# Side-chain requirements of a minibinder against a DJ-1/PfpI family protein

A site that combines an open β-strand with nonpolar helical surfaces poses two chemical problems at once. A partner must satisfy the strand's backbone hydrogen bonds, which demand precise geometry, while covering the neighbouring hydrophobic side chains without crowding them. Such a site is considered here on the DJ-1/PfpI family protein of Faecalicoccus pleomorphus, with a 63-residue minibinder as the partner.

Target sequence: MEDQHQPILERAVSFLEAGKTAAAICGATLGLAKQGILNRYQHTSNALFYLQSIDTYRGSSYYIDKVTIQVQNLTTASFVGSLLWAKYIMENLKLYSEQTLDAWYRYFSIGQVEYFEKLVASFNEEIH

Starting binder sequence: EEEEELLELARRYARSSSSGSRVSVVVSILERLFRRRRERGEKEPLEKYIVIAIAIGDVNIII

Here is the predicted structure of the unmutated complex.
Amino acid sequence: MEDQHQPILERAVSFLEAGKTAAAICGATLGLAKQGILNRYQHTSNALFYLQSIDTYRGSSYYIDKVTIQVQNLTTASFVGSLLWAKYIMENLKLYSEQTLDAWYRYFSIGQVEYFEKLVASFNEEIH
Amino acid sequence: EEEEELLELARRYARSSSSGSRVSVVVSILERLFRRRRERGEKEPLEKYIVIAIAIGDVNIII
Repeated sequence: MEDQHQPILERAVSFLEAGKTAAAICGATLGLAKQGILNRYQHTSNALFYLQSIDTYRGSSYYIDKVTIQVQNLTTASFVGSLLWAKYIMENLKLYSEQTLDAWYRYFSIGQVEYFEKLVASFNEEIH
Repeated sequence: EEEEELLELARRYARSSSSGSRVSVVVSILERLFRRRRERGEKEPLEKYIVIAIAIGDVNIII
């Protein structure tokens, strides 16, 4: 991980320590490992051995082998978990309803037409 | 409008050939969604949320 990202990684740690919310994917999870925050937050990444390359990383017991996880106020993901990662972020910010995001996620991960139908239906269910 | 953003995210995601490209697509769309919320005066939820993606050669930061 390149040191040029240090200011934004420090800001992310400050957000987490203040009880605010952070989301990190791919190389950002390596950056958080360098900061030491993953030694005390449940998390995932591209792989456990990817984080273990960081000599200050002591968080193996907190590592959960899933493509994306959200625990407490931190959402982390492998680069292959970007769709689910985006879903969690949009849910947290209430950009769309849970029904809409579930249908969206399932349609674009599984590809069954019934999820597309559910997605379109969810757009029409709002009271205006 | 906002429904179209969600559909565009999915379409571009499906057309991407690599996981790295998919991360970039996702971040690009999220950044646009955050920007629209700011333009509507909905800054306070965004100020308590930070989103960081770092891929090979690219850095993307939302708030």

All structures and binding effects described here are computed, not measured.

Initially, the binder's first helix lies against target W104 and F123, and its second against target W85 and I89. Its first strand pairs with the target backbone around T21, A23 and I25. Each step applies several changes to the incumbent, the best design so far, and is judged against it.

## 1. Y49L, I52T, A53S and V59I

Under Y49L, I52T, A53S and V59I, predicted binding is worse. In the first strand, L49 loses the tyrosine's hydrogen bond to target N92 and its contact with target I89. T52 gives up both packing and backbone pairing with target A23 and I25. S53 makes no stable contact, while I59 still meets target H5. Weakened strand pairing is a plausible cause, and the starting design stays.

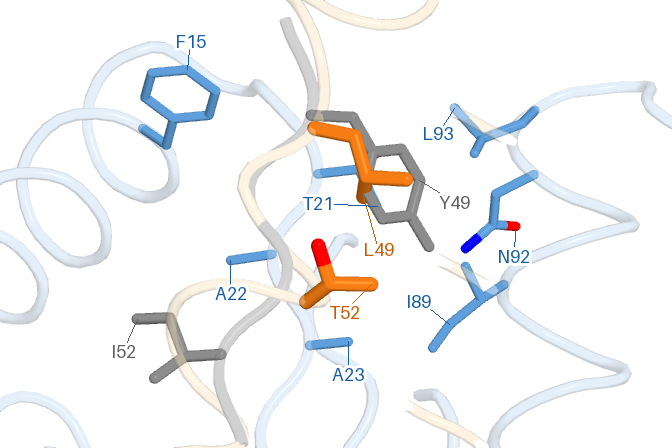
Y49L and I52T near target T21, A23, I89 and N92, with old side chains gray, new ones orange and target residues blue. Only one of the repeated predictions is pictured each time, with dashes for its possible hydrogen bonds; the text counts only contacts that most of the models share.

## 2. A10V, V27E, L33A and I54V

The variant carrying A10V, V27E, L33A and I54V is predicted to bind far worse and is discarded. It cannot be placed reliably, so only the former contacts offer guidance. V27, in the second helix, lies against target W85, where a carboxylate could be costly to bury. The other changes alter packing against target W104, L95 and A28 and may also contribute.

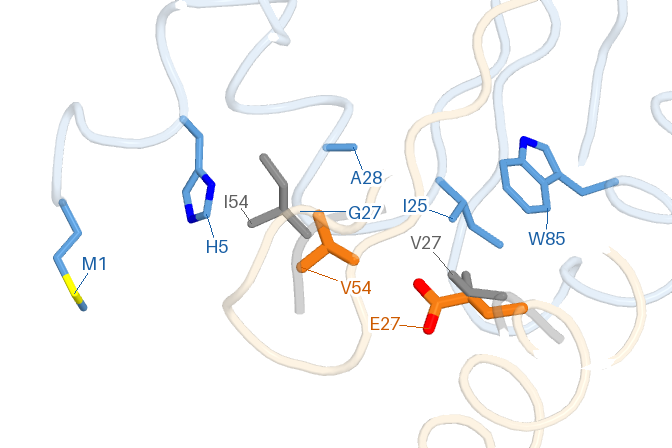
I54V and V27E with target H5, G27, A28 and W85.

## 3. V26T, R37K, I61V and I63Q

With V26T, R37K, I61V and I63Q, affinity is expected to increase, and the variant becomes the incumbent. The previously unengaged C-terminal position now hydrogen-bonds to target R11 and touches target F15. In the second helix, K37 moves a hydrogen bond from the backbone of target K94 to that of L93, while T26 retains only target W85. V61 still meets target I8, and binder Y13 gains a hydrogen bond to target S82. The added polar contacts may outweigh the lost packing.

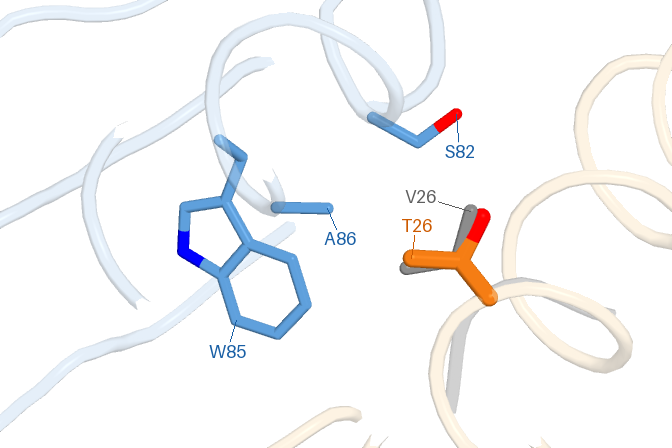
V26T beside target S82, W85 and A86.

## 4. E3R, F34L and Y49F

It seems from the model that E3R, F34L and Y49F are together unfavorable to binding, so the incumbent stands. F49 preserves the ring's packing but lacks the hydroxyl that bonds to target N92. The smaller L34, in the second helix, no longer reaches target I89, whereas R3 maintains contact with target F123. Either loss could account for the decline.

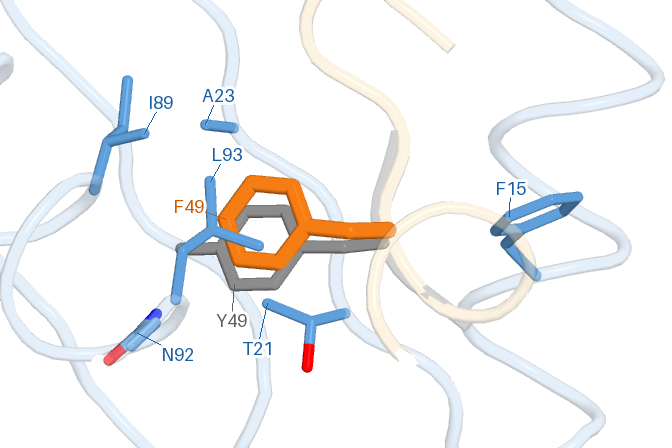
Y49F among target T21, A23, I89, N92 and L93.

## 5. E2S, K48D, I52F and V61I

Under E2S, K48D, I52F and V61I, computed binding is essentially unaffected, and none is retained. D48 forms a salt bridge with target K20, and F52 extends to target L9, A12, A24 and L32 with its strand pairing intact. S2 loses packing against target Y96, while I61 stays on target I8. The contacts do not explain why a richer interface brings no net benefit.

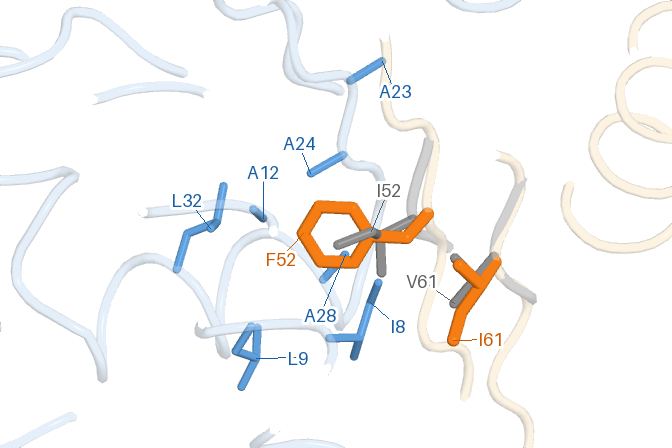
I52F and V61I with target I8, L9, A12, A24 and L32.

## 6. Y49M, I50M and Q63E

For Y49M, I50M and Q63E, the prediction is much poorer binding, and the incumbent remains. No dependable bound arrangement emerges. Flexible methionines replace a ring that bonds to target N92 and a β-branched residue lying against target A12 and F15, which may loosen the strand. E63 could in principle pair with target R11, but it does not rescue the set.

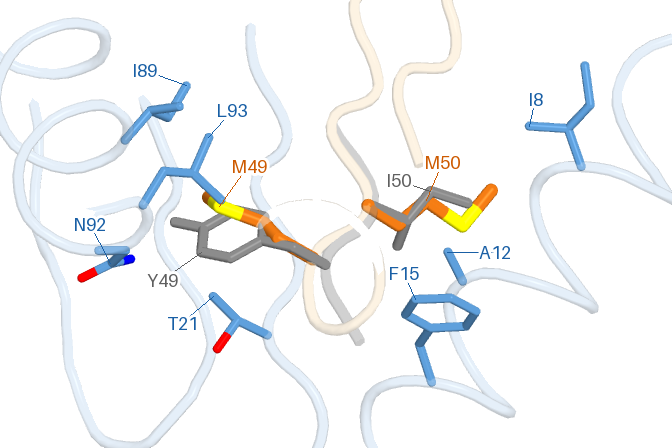
I50M and Y49M near target A12, F15, T21 and N92.

## 7. L6F, V27A and V61A

In the event of L6F, V27A and V61A, affinity is predicted to fall sharply, so the changes are dropped. F6 keeps the leucine's neighbours at the first helix but loses its backbone hydrogen bond with target W104. A27 no longer reaches target W85, although A61 still touches target I8. Crowding at one helix and underfilling at the other are possible causes.

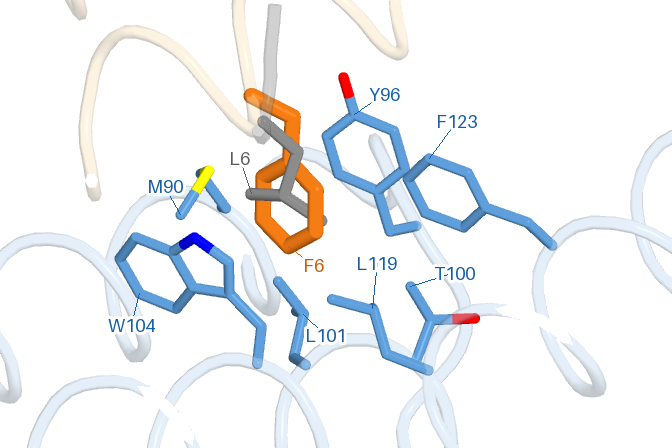
L6F among target M90, Y96, L101, W104 and F123.

## 8. S19N, V51E and I54K

Placed in the incumbent, S19N, V51E and I54K appear strongly unfavorable to modelled binding and are rejected. The complex is too uncertain to assign new contacts. In the incumbent, S19 meets target F79, V51 faces target W85 and I89, and I54 covers target G27 and A28. Charging the two nonpolar strand positions probably incurs a heavy desolvation penalty.

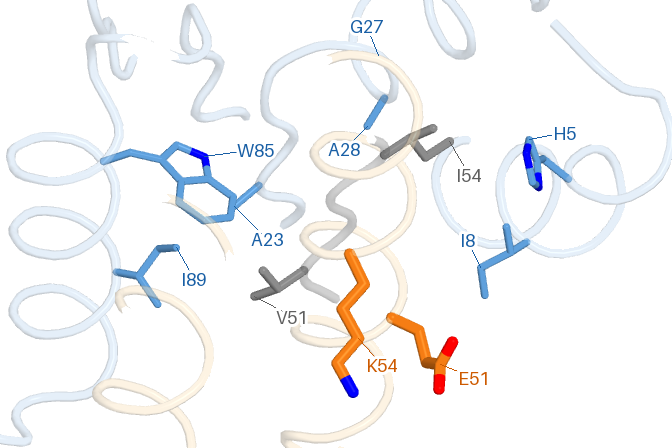
I54K and V51E, superimposed on the incumbent's pose, with target H5, G27, A28, W85 and I89.

## 9. E3R, L9F and V23I

Under E3R, L9F and V23I, predicted binding is better, and all three are carried forward. Where the first helix's L9 meets only target W104, F9 also spans target L83, A86 and M90. I23 adds target C26, and R3 remains on target F123, although binder V27 loses target W85. Fuller hydrophobic coverage is the likely benefit, but no single change can be credited.

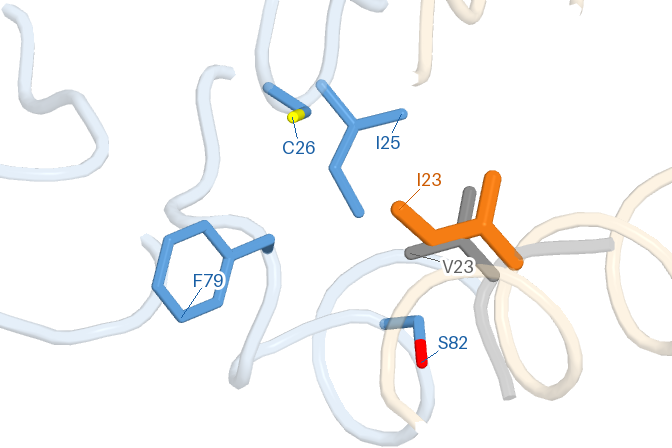
V23I beside target I25, C26, F79 and S82.

## 10. V25A, I29Y and P45K

The V25A, I29Y and P45K variant binds worse in the calculation and is set aside. Y29 gains a hydrogen bond to target Y96, and K45, in the third helix, gains one to the backbone of target N92. Position 25 has no stable target contact in either form. However, binder F9 loses target M90 and binder F34 loses target I89, so the new bonds may come at the expense of packing.

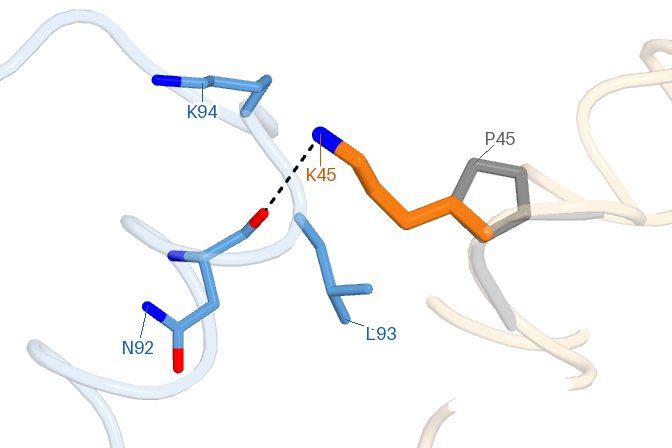
P45K beside target N92, L93 and K94.

## 11. F9L, R22Q and F34Y

With F9L, R22Q and F34Y, affinity is expected to decrease greatly, and the incumbent is kept. The model finds no convincing placement. Leucine is accommodated at position 9 in earlier designs, so that reversion seems an insufficient explanation, and R22 only grazes target S82. A hydroxyl added where F34 meets target I89 and L93 may be poorly tolerated.

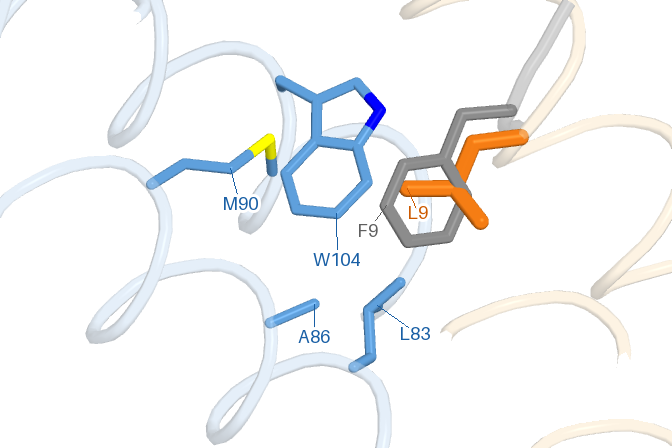
F9L with target L83, A86, M90 and W104.

## 12. I29Y, L46V and E47D

It seems that I29Y, L46V and E47D are favorable to predicted binding, and they enter the incumbent. Unlike isoleucine, Y29 links the second helix to target Y96 by a hydrogen bond. In the third helix, V46 keeps target L93 and D47 remains peripheral. Binder R3 gains a bond to the backbone of target F123, and binder L7 and A10 gain aromatic neighbours, while F9 and I23 each shed some packing. Since step 10 also contains I29Y, the accompanying changes evidently matter.

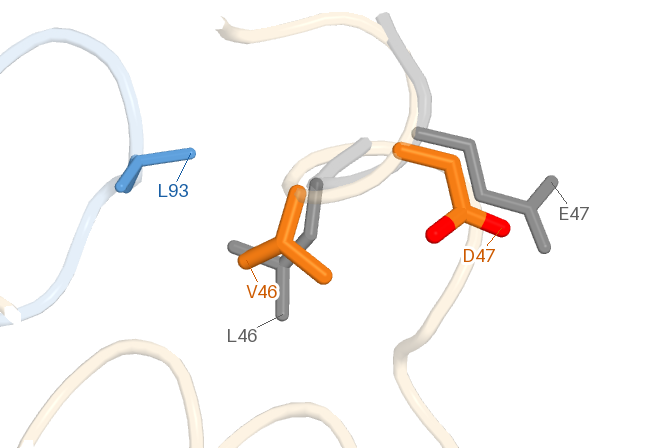
L46V and E47D near target L93.

## 13. L30T, D47N and Q63Y

Under L30T, D47N and Q63Y, computed binding is far worse, and nothing is adopted. Without a trustworthy complex, the explanation is tentative. Threonine is shorter and more polar than the leucine covering target W85 and I89, and Y63 may fail to reproduce the glutamine's bond to target R11. D47 has little contact to lose.

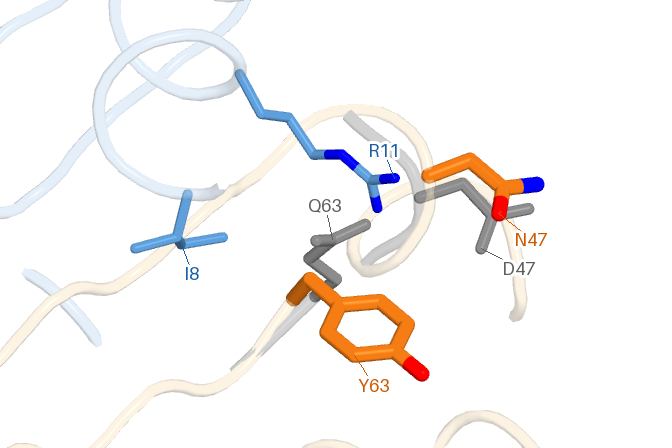
Q63Y and D47N with target I8 and R11.

## 14. E2L, R3E and K48Y

For E2L, R3E and K48Y, the modelled result is weaker binding, which leaves the incumbent in place. L2 adds packing against target L95 and Y96, and Y48 preserves the lysine's contacts. E3, however, loses target I127 and the hydrogen bond to the backbone of target F123. Glutamate cannot donate to a carbonyl as arginine can, which may contribute to the decline.

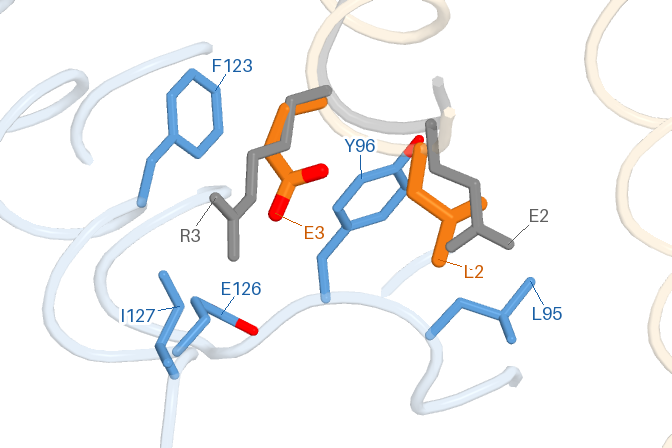
R3E and E2L near target L95, Y96, F123 and I127.

## 15. I23L, L30T and K37E

In the event of I23L, L30T and K37E, predicted affinity drops steeply, and the variant is discarded. Each change removes an interaction from the second helix. L23 loses target F79, T30 loses target W85, and E37 loses both its packing and its hydrogen bond with target L93. The losses probably act together, and the recurrence of L30T in a poor variant casts suspicion on it.

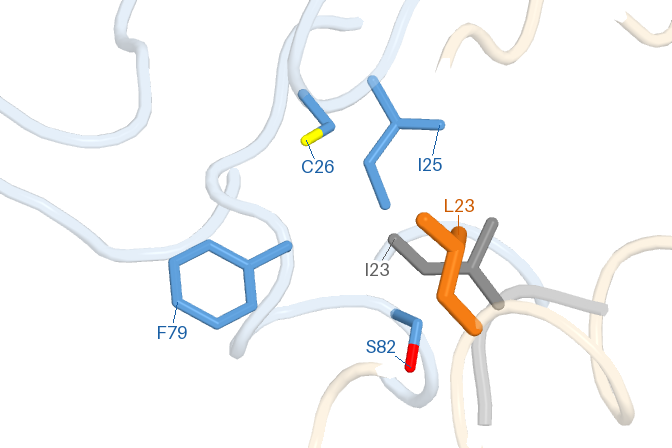
I23L beside target I25, C26, F79 and S82.

## 16. F9Q, Y49K and V51W

Introduced together, F9Q, Y49K and V51W appear highly unfavorable to computed binding and are not kept. No credible complex is obtained. Q9 puts an amide where a ring meets target L83 and W104, and K49 replaces the ring beside target I89 with a charged chain. W51 is probably too large for the valine's space against target W85.

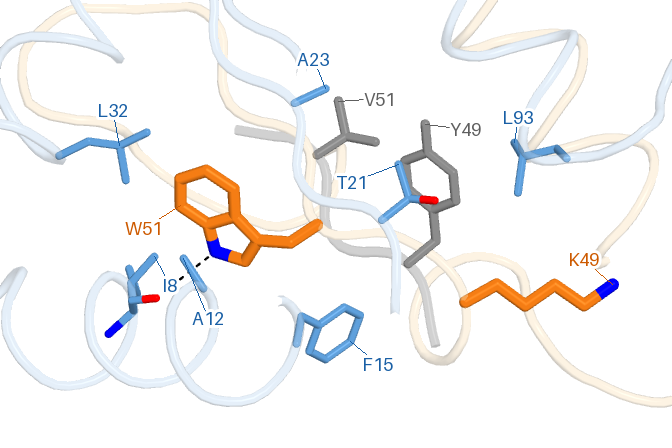
V51W and Y49K with target F15, T21, A23 and L93.

## 17. F9W, R11K and V51I

Under F9W, R11K and V51I, predicted binding is much worse, and the incumbent holds. W9 exchanges target L83 for M90, while K11 and I51 keep their predecessors' contacts. Nearby, binder L6 loses target L101 and its backbone bond with target W104, and binder A10 also leaves that tryptophan. The bulky indole may displace the first helix, although crowding by I51 cannot be excluded.

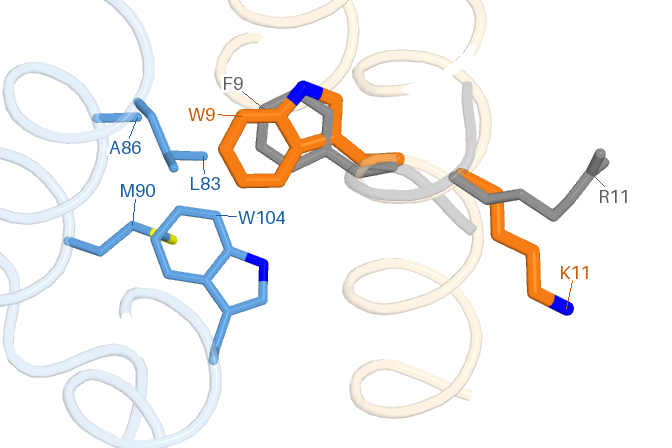
Binder changes F9W and R11K with target L83, A86, M90 and W104.

## The resulting design and the preferences of the site

The best design is the incumbent from step 12, which has a confidently modelled interface and is predicted to bind far better than the start. It carries V26T, R37K, I61V and I63Q from step 3, E3R, L9F and V23I from step 9, and I29Y, L46V and E47D from step 12.

Final binder sequence: EEREELLEFARRYARSSSSGSRISVTVSYLERLFRRKRERGEKEPVDKYIVIAIAIGDVNVIQ

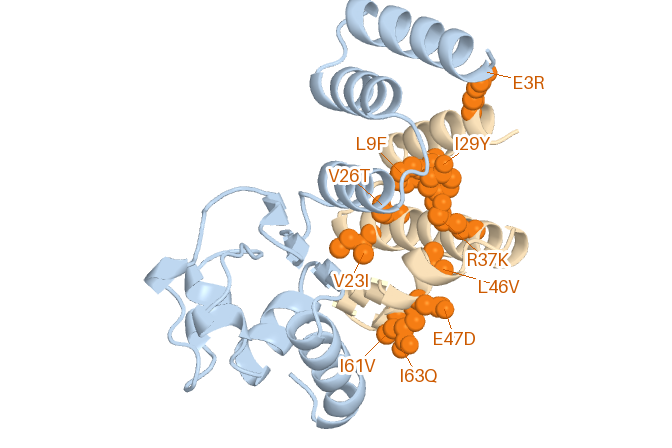
The final complex, with the target pale blue, the binder pale orange and side chains differing from the start as orange spheres.

Because changes always come in groups, preferences at single positions remain inferences. The predictions favor a nonpolar binder strand, I50, V51, I52 and I54, running along the target backbone from T21 to G27. Position 51 seems best kept small, whereas position 52 can accommodate phenylalanine. In the helices, they favor binder L6 and F9 against target W104, I23 against target F79, and V27, L30 and F34 over target W85 and I89.

Around this core, the favored side chains supply hydrogen bonds: Y49 to target N92, Y29 to target Y96, Y13 to target S82, Q63 to target R11, and R3 and K37 to the target backbone. The predictions argue against charges at binder positions 27, 51 and 54, smaller residues at 27, 30 and 34, extra bulk beyond L6 and F9, and replacement of Y49.